Changes to a minibinder against a DUF1788 protein

The target is a DUF1788 domain-containing protein from Bacteroidales.

Target sequence: MTIKELDDKLNSPGFQDTENGDLFYNFFIYQYPAEKEYDIRKQIQEFKQNLIRPTNYVDVLTLDLFEEFCNYLNGQKFLKFDSMLQYLLEKEQEQPDTSDKIFSTLERHAHSEKFVKYLHERIVAHITIDDEYRRPYVFIYGIGTMYPYLRANELLAKYEDYNETGRYKIIIFYPGHREQNSFKLFDTLNDHHTYRATLLINE

Starting binder: MDFEERLRYYLRLAQKYNSEITDELIEEFVEIVLRFKPDDFEALFRYVKELTEGDERKREPYMELYSFALSHFNLGERLRNR

Folding the sequences together gives this model.
Amino acid sequence: MTIKELDDKLNSPGFQDTENGDLFYNFFIYQYPAEKEYDIRKQIQEFKQNLIRPTNYVDVLTLDLFEEFCNYLNGQKFLKFDSMLQYLLEKEQEQPDTSDKIFSTLERHAHSEKFVKYLHERIVAHITIDDEYRRPYVFIYGIGTMYPYLRANELLAKYEDYNETGRYKIIIFYPGHREQNSFKLFDTLNDHHTYRATLLINE
Amino acid sequence: MDFEERLRYYLRLAQKYNSEITDELIEEFVEIVLRFKPDDFEALFRYVKELTEGDERKREPYMELYSFALSHFNLGERLRNR
């Protein structure tokens, strides 16, 4: 599926209807070559701008996964620091021997139930805004920047307990490809897990 | 720490995920990263992909290093700009 074909699909009334189709297939993956990362990020904003126009009145939630993780950490109070994020920033400036602790802290928070709940709360807050706009879509991108702290399949598996099929469609922009029943990050790094409820939009 | 020092440190962490990553490979990869404009990770990705063409066993450790370089840069930039 090309970018144009995805744009056409996103603008189709049938696809915008979150109650239309398979209830188990509200997760969609759009695969792209990792060298196109900046083009894809630009295109995501263009999709959003096209959908919000009066011909559609669709407001899309876009989640840069790494920015959301930083926002999550910035909302966490920690000891005498303004936030966990500020603590980690200060520790990153220290001697290299603290970096194993920084890495393990980031990994633990990325895998945490609280982070997954934070993401879900962002989605619920978006779809419950009471105005003229429809909110059928959530775009998640920046998956490659969460490696090695969190793999995409781990996030999706953890989110399954929160997922409200029929209320929204999540589109995951993945820098890689599917090979049989697993995904290859950057076309090389094995993502080892099968996505149970994922519908592949392209390829 | 400056960019190069932090980059080396993060690349050494990659050894946890792939034992084929040696200190010599890390120094080679640092030299590769420094050839590109800061944050031009699309160009870096293309170079690494071409460098490992035809040798998929070599490609995995190089792509592991690429992913750590990308993550390290994003962490530093986003933390410092907040």

All structures are predicted, and effects on binding are inferred from how those models score, without any measurement.

Trial 1 makes the binder changes Y17->V and S67->K, and ranks far worse than the parent, the best design so far. In the parent, Y17 rests against target F103 and P148, and S67 against target Y147 and F186. The variant cannot be placed reliably. Valine may be too short for the first site, or lysine too long and charged for the second.

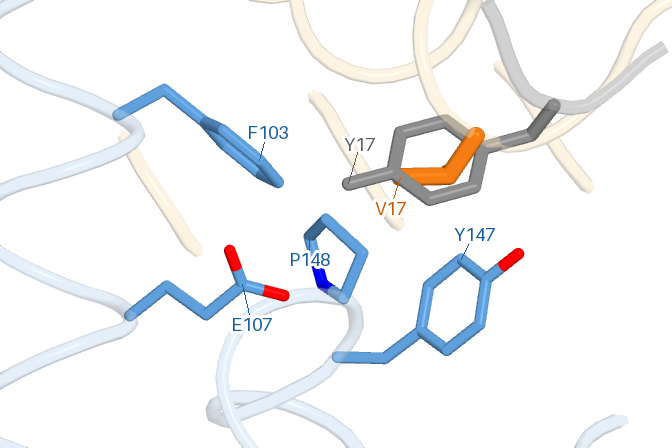
Y17->V near target F103, Y147 and P148, with the old side chain gray, the new one orange and target residues blue. The close-ups each come from a single predicted structure, whose polar contacts are dashed; only those that persist from model to model count as bonds in the text.

Trial 2, Y10->R with F45->Y, is predicted to strengthen binding and becomes the parent. In binder helix 1, R10 gives up tyrosine's hydrogen bond to target E92, but lies against target F103 and bonds to target Y149. In helix 3, Y45 keeps the ring contacts with target A34, E35 and F186 and adds a hydrogen bond to the F186 backbone. The hydroxyl seems to add an anchor without costing packing, though either change could explain the gain.

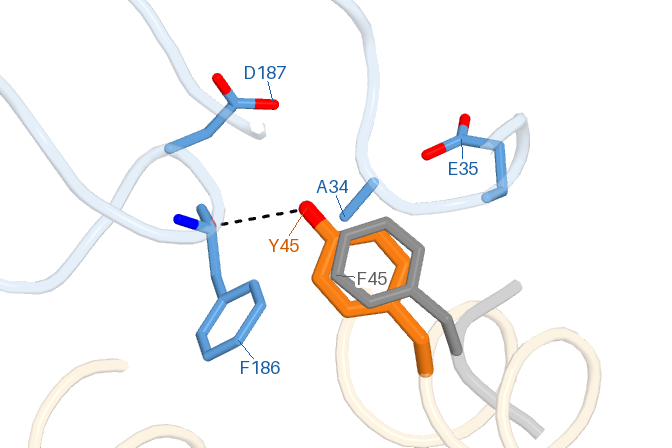
F45->Y beside target A34, E35, F186 and D187.

Trial 3 combines E42->N and S71->P and is predicted to be very damaging, yielding no dependable complex. The parent's E42 hydrogen-bonds to the backbone of target E37 and Y38, which a shorter asparagine might miss. Binder S71 touches target Y149 from within helix 4, where proline, lacking a backbone NH, could distort the helix.

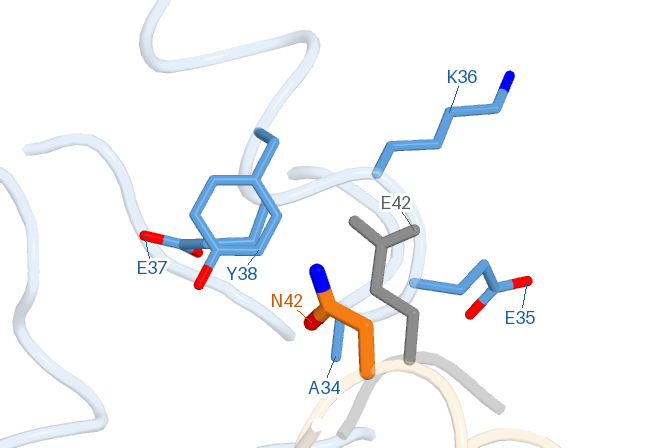
E42->N next to target E35, E37 and Y38.

In trial 4, Y9->R and H72->F are superior by the score, and both carry forward. Binder Y9 only grazes target S99, whereas R9 contacts target D97 and hydrogen-bonds to its backbone. Position 72 makes no lasting target contact with either side chain, so any contribution from it is probably indirect.

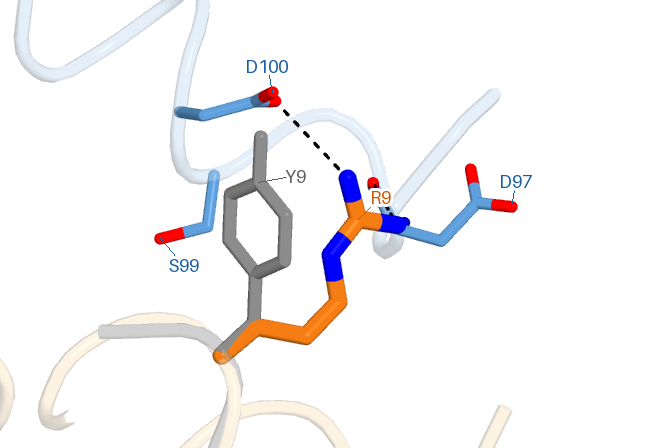
Y9->R near target D97, S99 and D100.

Trial 5 brings L70->K and R78->W, both in helix 4, and ranks better, giving a new parent. L70 scarcely reaches the target, but K70 hydrogen-bonds to the backbone of target G144 and Y147. W78 loses arginine's salt bridges to target D64 and E67, keeps a hydrogen bond to E67, and spreads across target F66, C70, N71, N74 and L85. This partly nonpolar patch may suit a broad ring better than a charge.

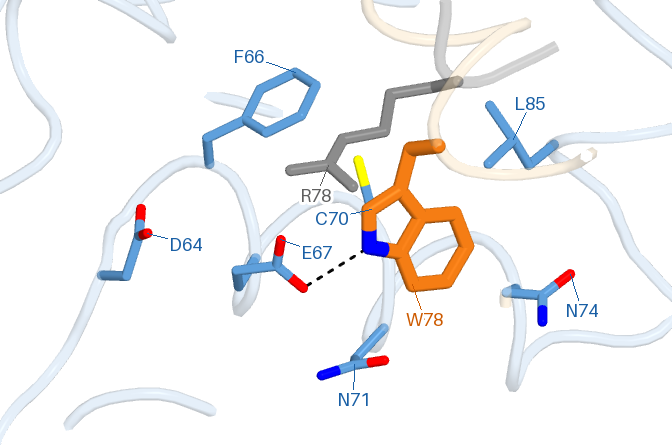
R78->W among target D64, F66, E67, C70, N74 and L85.

Trial 6, R10->G with E64->D, is far inferior by the score, and the binder's position becomes uncertain. Glycine removes the side chain that pairs with target E92 and bonds to target Y149, and may also loosen helix 1. Aspartate keeps the charge of binder E64 but may fall short of its partners, target Y147 and L189.

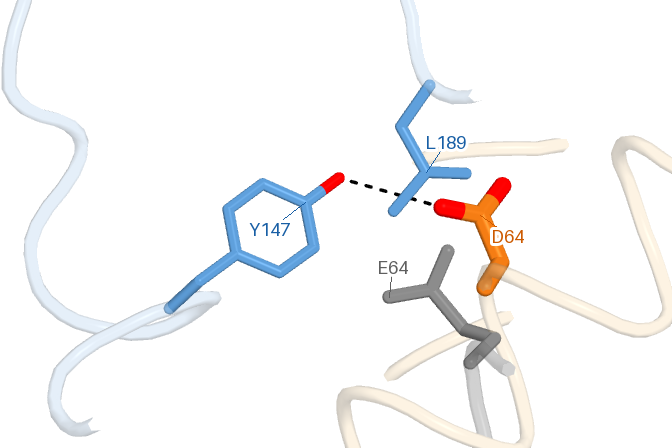
E64->D beside target Y147 and L189.

Trial 7 applies M1->A, R9->Y and S67->A, which together are predicted to be advantageous and are kept. Binder A1 still touches target P96. The restored Y9 exchanges a hydrogen bond to the P96 backbone for packing against target P96 and D97, so arginine is not essential here. A67 contacts target F186 as well as Y147, and a small, nonpolar, helix-favoring residue plausibly fits well against these rings.

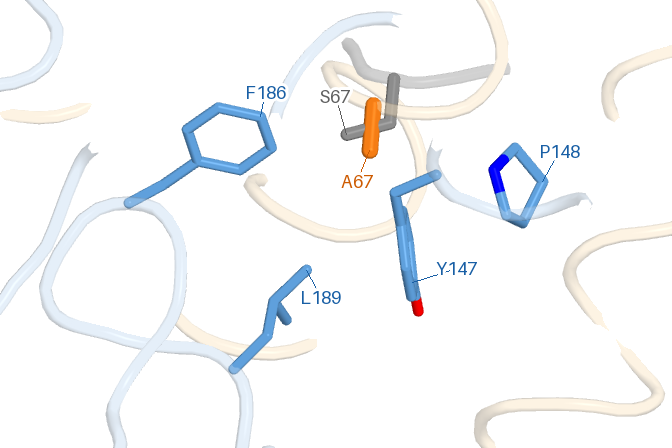
S67->A near target Y147, P148 and F186.

With R59->K, E64->M, Y66->F and S71->P, trial 8 ranks far worse. Binder K59 largely withdraws from target T188. M64 retains target L189 but loses the hydrogen bond and packing with target Y147, while binder F66 still meets target F186. P71, like the serine, only brushes the target, so any harm from it more likely comes through helix shape.

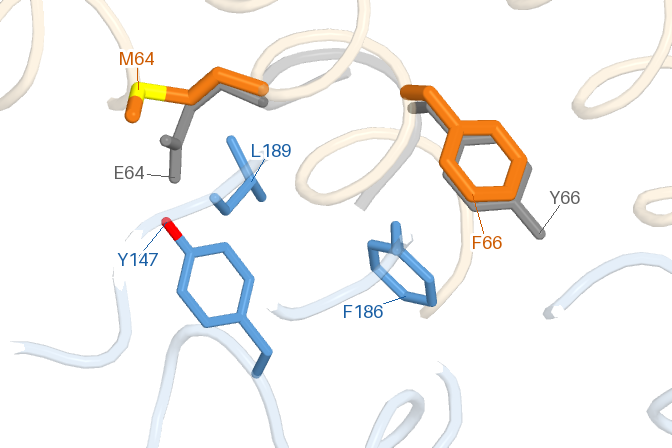
E64->M and Y66->F with target Y147, F186 and L189.

Trial 9 introduces D39->G, E42->V, R59->E and N74->S. The set is predicted to strengthen binding and becomes the parent. In a binder loop, G39 makes a backbone hydrogen bond to target Y38, perhaps helped by glycine's flexibility. V42 loses glutamate's hydrogen bond but still lies against target E35 and Y38. E59 adds a hydrogen bond to target T188, and S74 keeps target F66 while letting go of T145. Binder R46 now pairs with target E35, as K49 switches from E35 to T188.

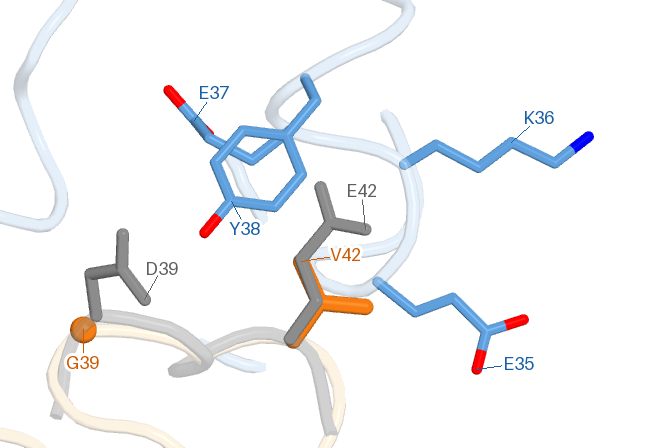
E42->V and D39->G alongside target E35, E37 and Y38.

Trial 10 tests R10->A, E56->G, Y66->H and S71->H and is predicted to be very damaging. No trustworthy arrangement emerges, so only the parent's contacts offer clues. Alanine cannot replace R10's links to target E92, S99 and Y149, and glycine forfeits E56's salt bridge to target K184. Histidine offers target F186 a smaller, more polar ring at 66, and at 71 it may crowd target T145 and P148.

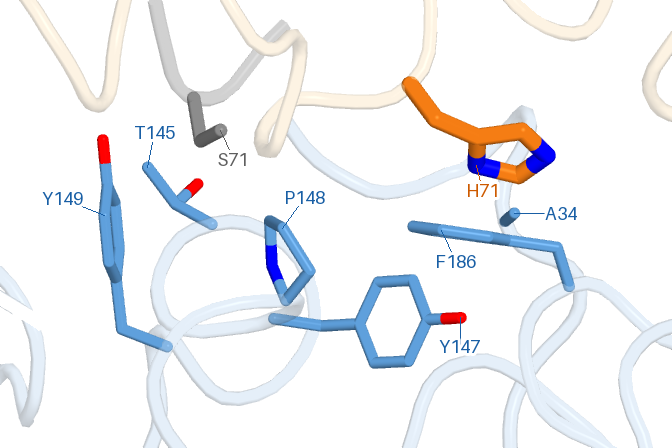
S71->H, laid onto the parent's pose, near target T145, Y147, P148 and Y149.

In trial 11, K16->R, I21->V, E59->R and L79->F are predicted to be tolerated, ranking about level with the parent, which stays. Binder R16 just skims target D100 and S104, and position 21 remains off the interface. R59 touches target T188 without the hydrogen bond, suggesting that bond is dispensable. F79 keeps target Q86 and L89 and trades E90 and Q93 for L85.

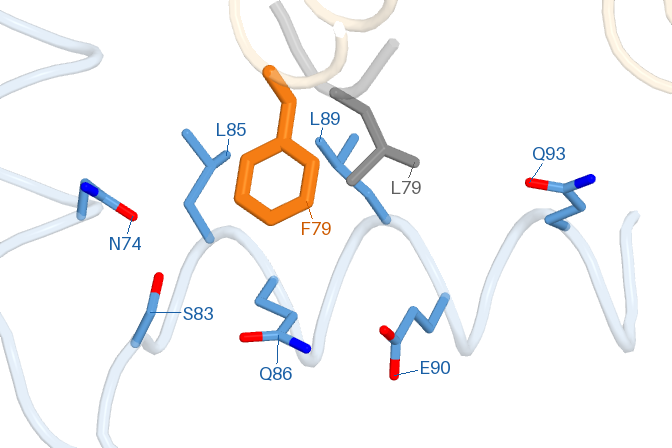
L79->F among target L85, Q86, L89, E90 and Q93.

Trial 12, R46->M with S71->P, ranks far worse and has no reliable docking. Methionine cannot form R46's salt bridge to target E35, but trial 11 loses that bridge without an overall penalty. Proline in helix 4 is therefore the stronger suspect, although it is never tested alone.

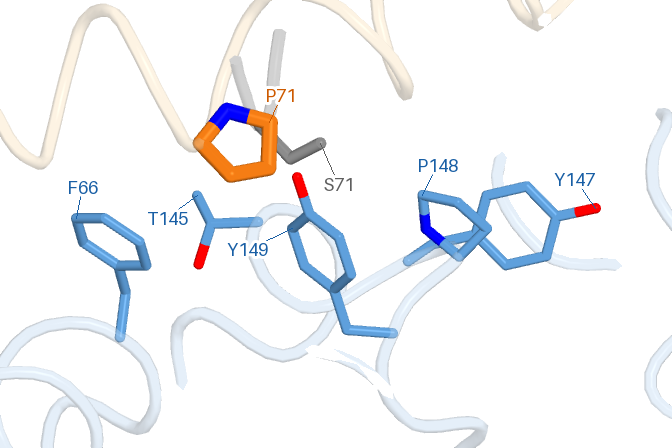
S71->P near target F66, T145, P148 and Y149.

Trial 13 makes Y9->E, V42->N, E64->I and W78->F, and is predicted to weaken binding. Binder E9 loses contact with target D97, possibly through charge repulsion. N42 bonds to the backbone of target E35 but gives up packing on E35 and Y38. I64 holds target L189 and loses Y147, and the smaller F78 no longer reaches target Q86 or L89. The cost could be shared among these losses.

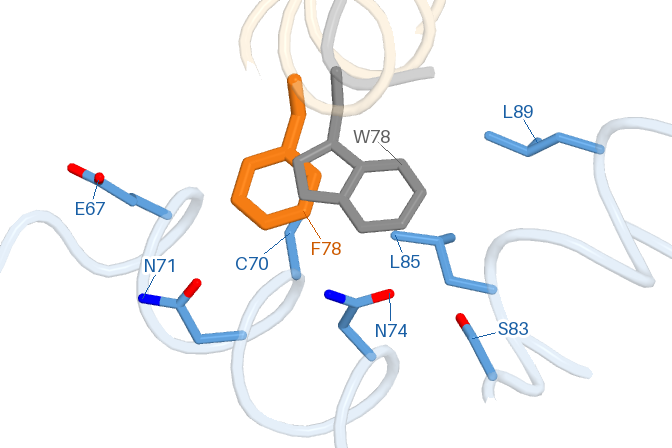
W78->F among target C70, N71, N74, L85 and L89.

Trial 14, E59->T and Y66->R, proves far inferior by the score. Binder T59 touches target T188 without hydrogen bonding, while R66 nearly leaves target F186 and binder Y45 loses its bond to that residue's backbone. Since position 59 loses its hydrogen bond harmlessly in trial 11, disruption around F186 is the likelier cause.

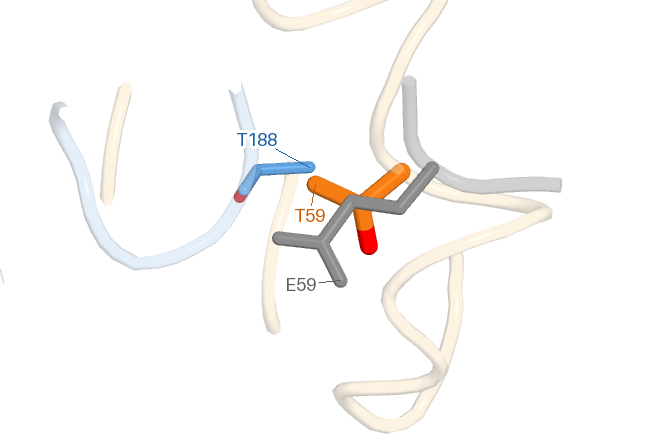
E59->T beside target T188.

Trial 15 pairs E60->T with E64->H and ranks worse. Binder T60 has only glancing contact with target T188, but H64 preserves both the hydrogen bond to target Y147 and the packing on Y147 and L189. That bond alone is evidently not enough. Binder R10 and Y17 also lose target F103 and P148, respectively, and the contacts do not single out a cause.

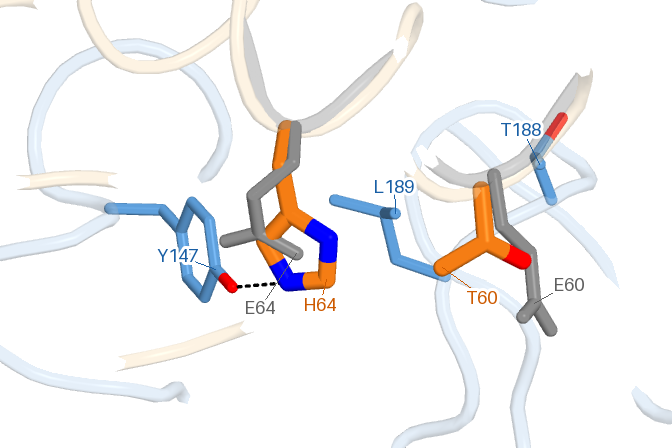
E64->H and E60->T with target Y147, T188 and L189.

For trial 16, E5->R, L13->N and R46->E are predicted to be damaging. Binder position 5 loses a marginal contact with target P96. N13 gains a hydrogen bond to target S99 and stays against F103, but leaves D100, and leucine probably suits the neighboring ring better. E46 replaces a salt bridge with a like charge beside target E35.

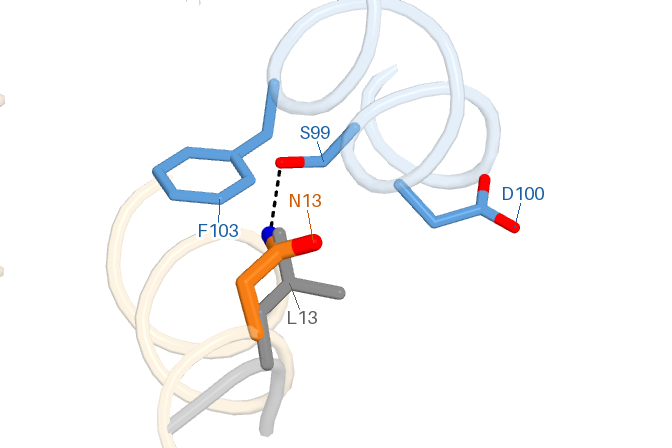
L13->N near target S99, D100 and F103.

Trial 17, R6->S with L75->K, is predicted to weaken binding greatly. Binder S6 loses target Q93 and retains little contact with P96. K75 forms a salt bridge to target E92 but abandons leucine's packing against target F66, L89 and Y149. The new ion pair seems poor compensation for leaving this hydrophobic site, though the shortened residue 6 may contribute.

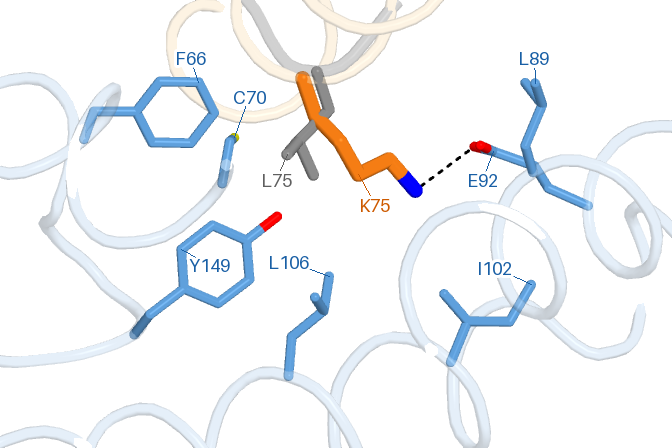
L75->K among target F66, L89, E92 and Y149.

The best design overall comes from trial 9. It ranks far better than the start, and its interface is predicted with confidence.

Final binder: ADFEERLRYRLRLAQKYNSEITDELIEEFVEIVLRFKPGDFVALYRYVKELTEGDERKEEPYMELYAFAKSFFSLGEWLRNR

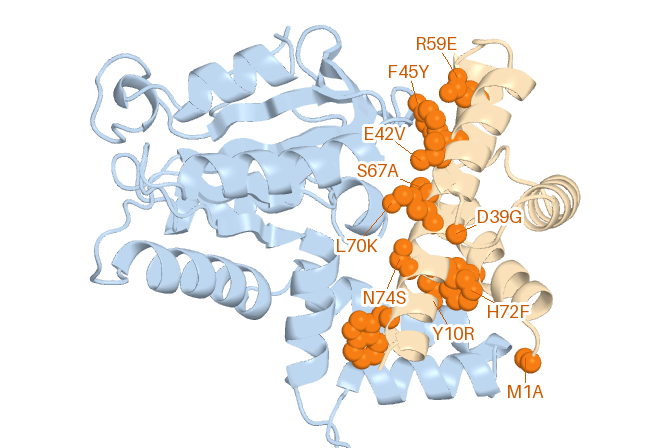
The final complex, with the target pale blue, the binder pale orange and side chains that differ from the start as orange spheres.

Every trial combines changes, so the preferences of individual positions remain inferences. Along binder helix 4, the predictions favor leucine at 75 against target F66, L89 and Y149, tryptophan at 78 over target C70, L85 and L89, and leucine or phenylalanine at 79. They also favor a small residue at 67, serine at 71, lysine at 70 for hydrogen bonding near target T145, and glutamate at 64 against target Y147 and L189.

Around target F186, the favored binder residues are tyrosines at 45 and 66. Binder G39 and V42 fit beside target Y38, while position 59 accepts glutamate or arginine. In helix 1, the models favor arginine at 10 to reach target E92, S99 and Y149, leucine at 13 against target F103, and long or aromatic side chains at 6 and 9 near target P96.

The predictions argue against proline or histidine at binder 71, trimming R10, and placing charged residues at 66, 67 or 75. Acidic side chains at 9 and 46, which face target D97 and E35, also appear only in designs that rank worse.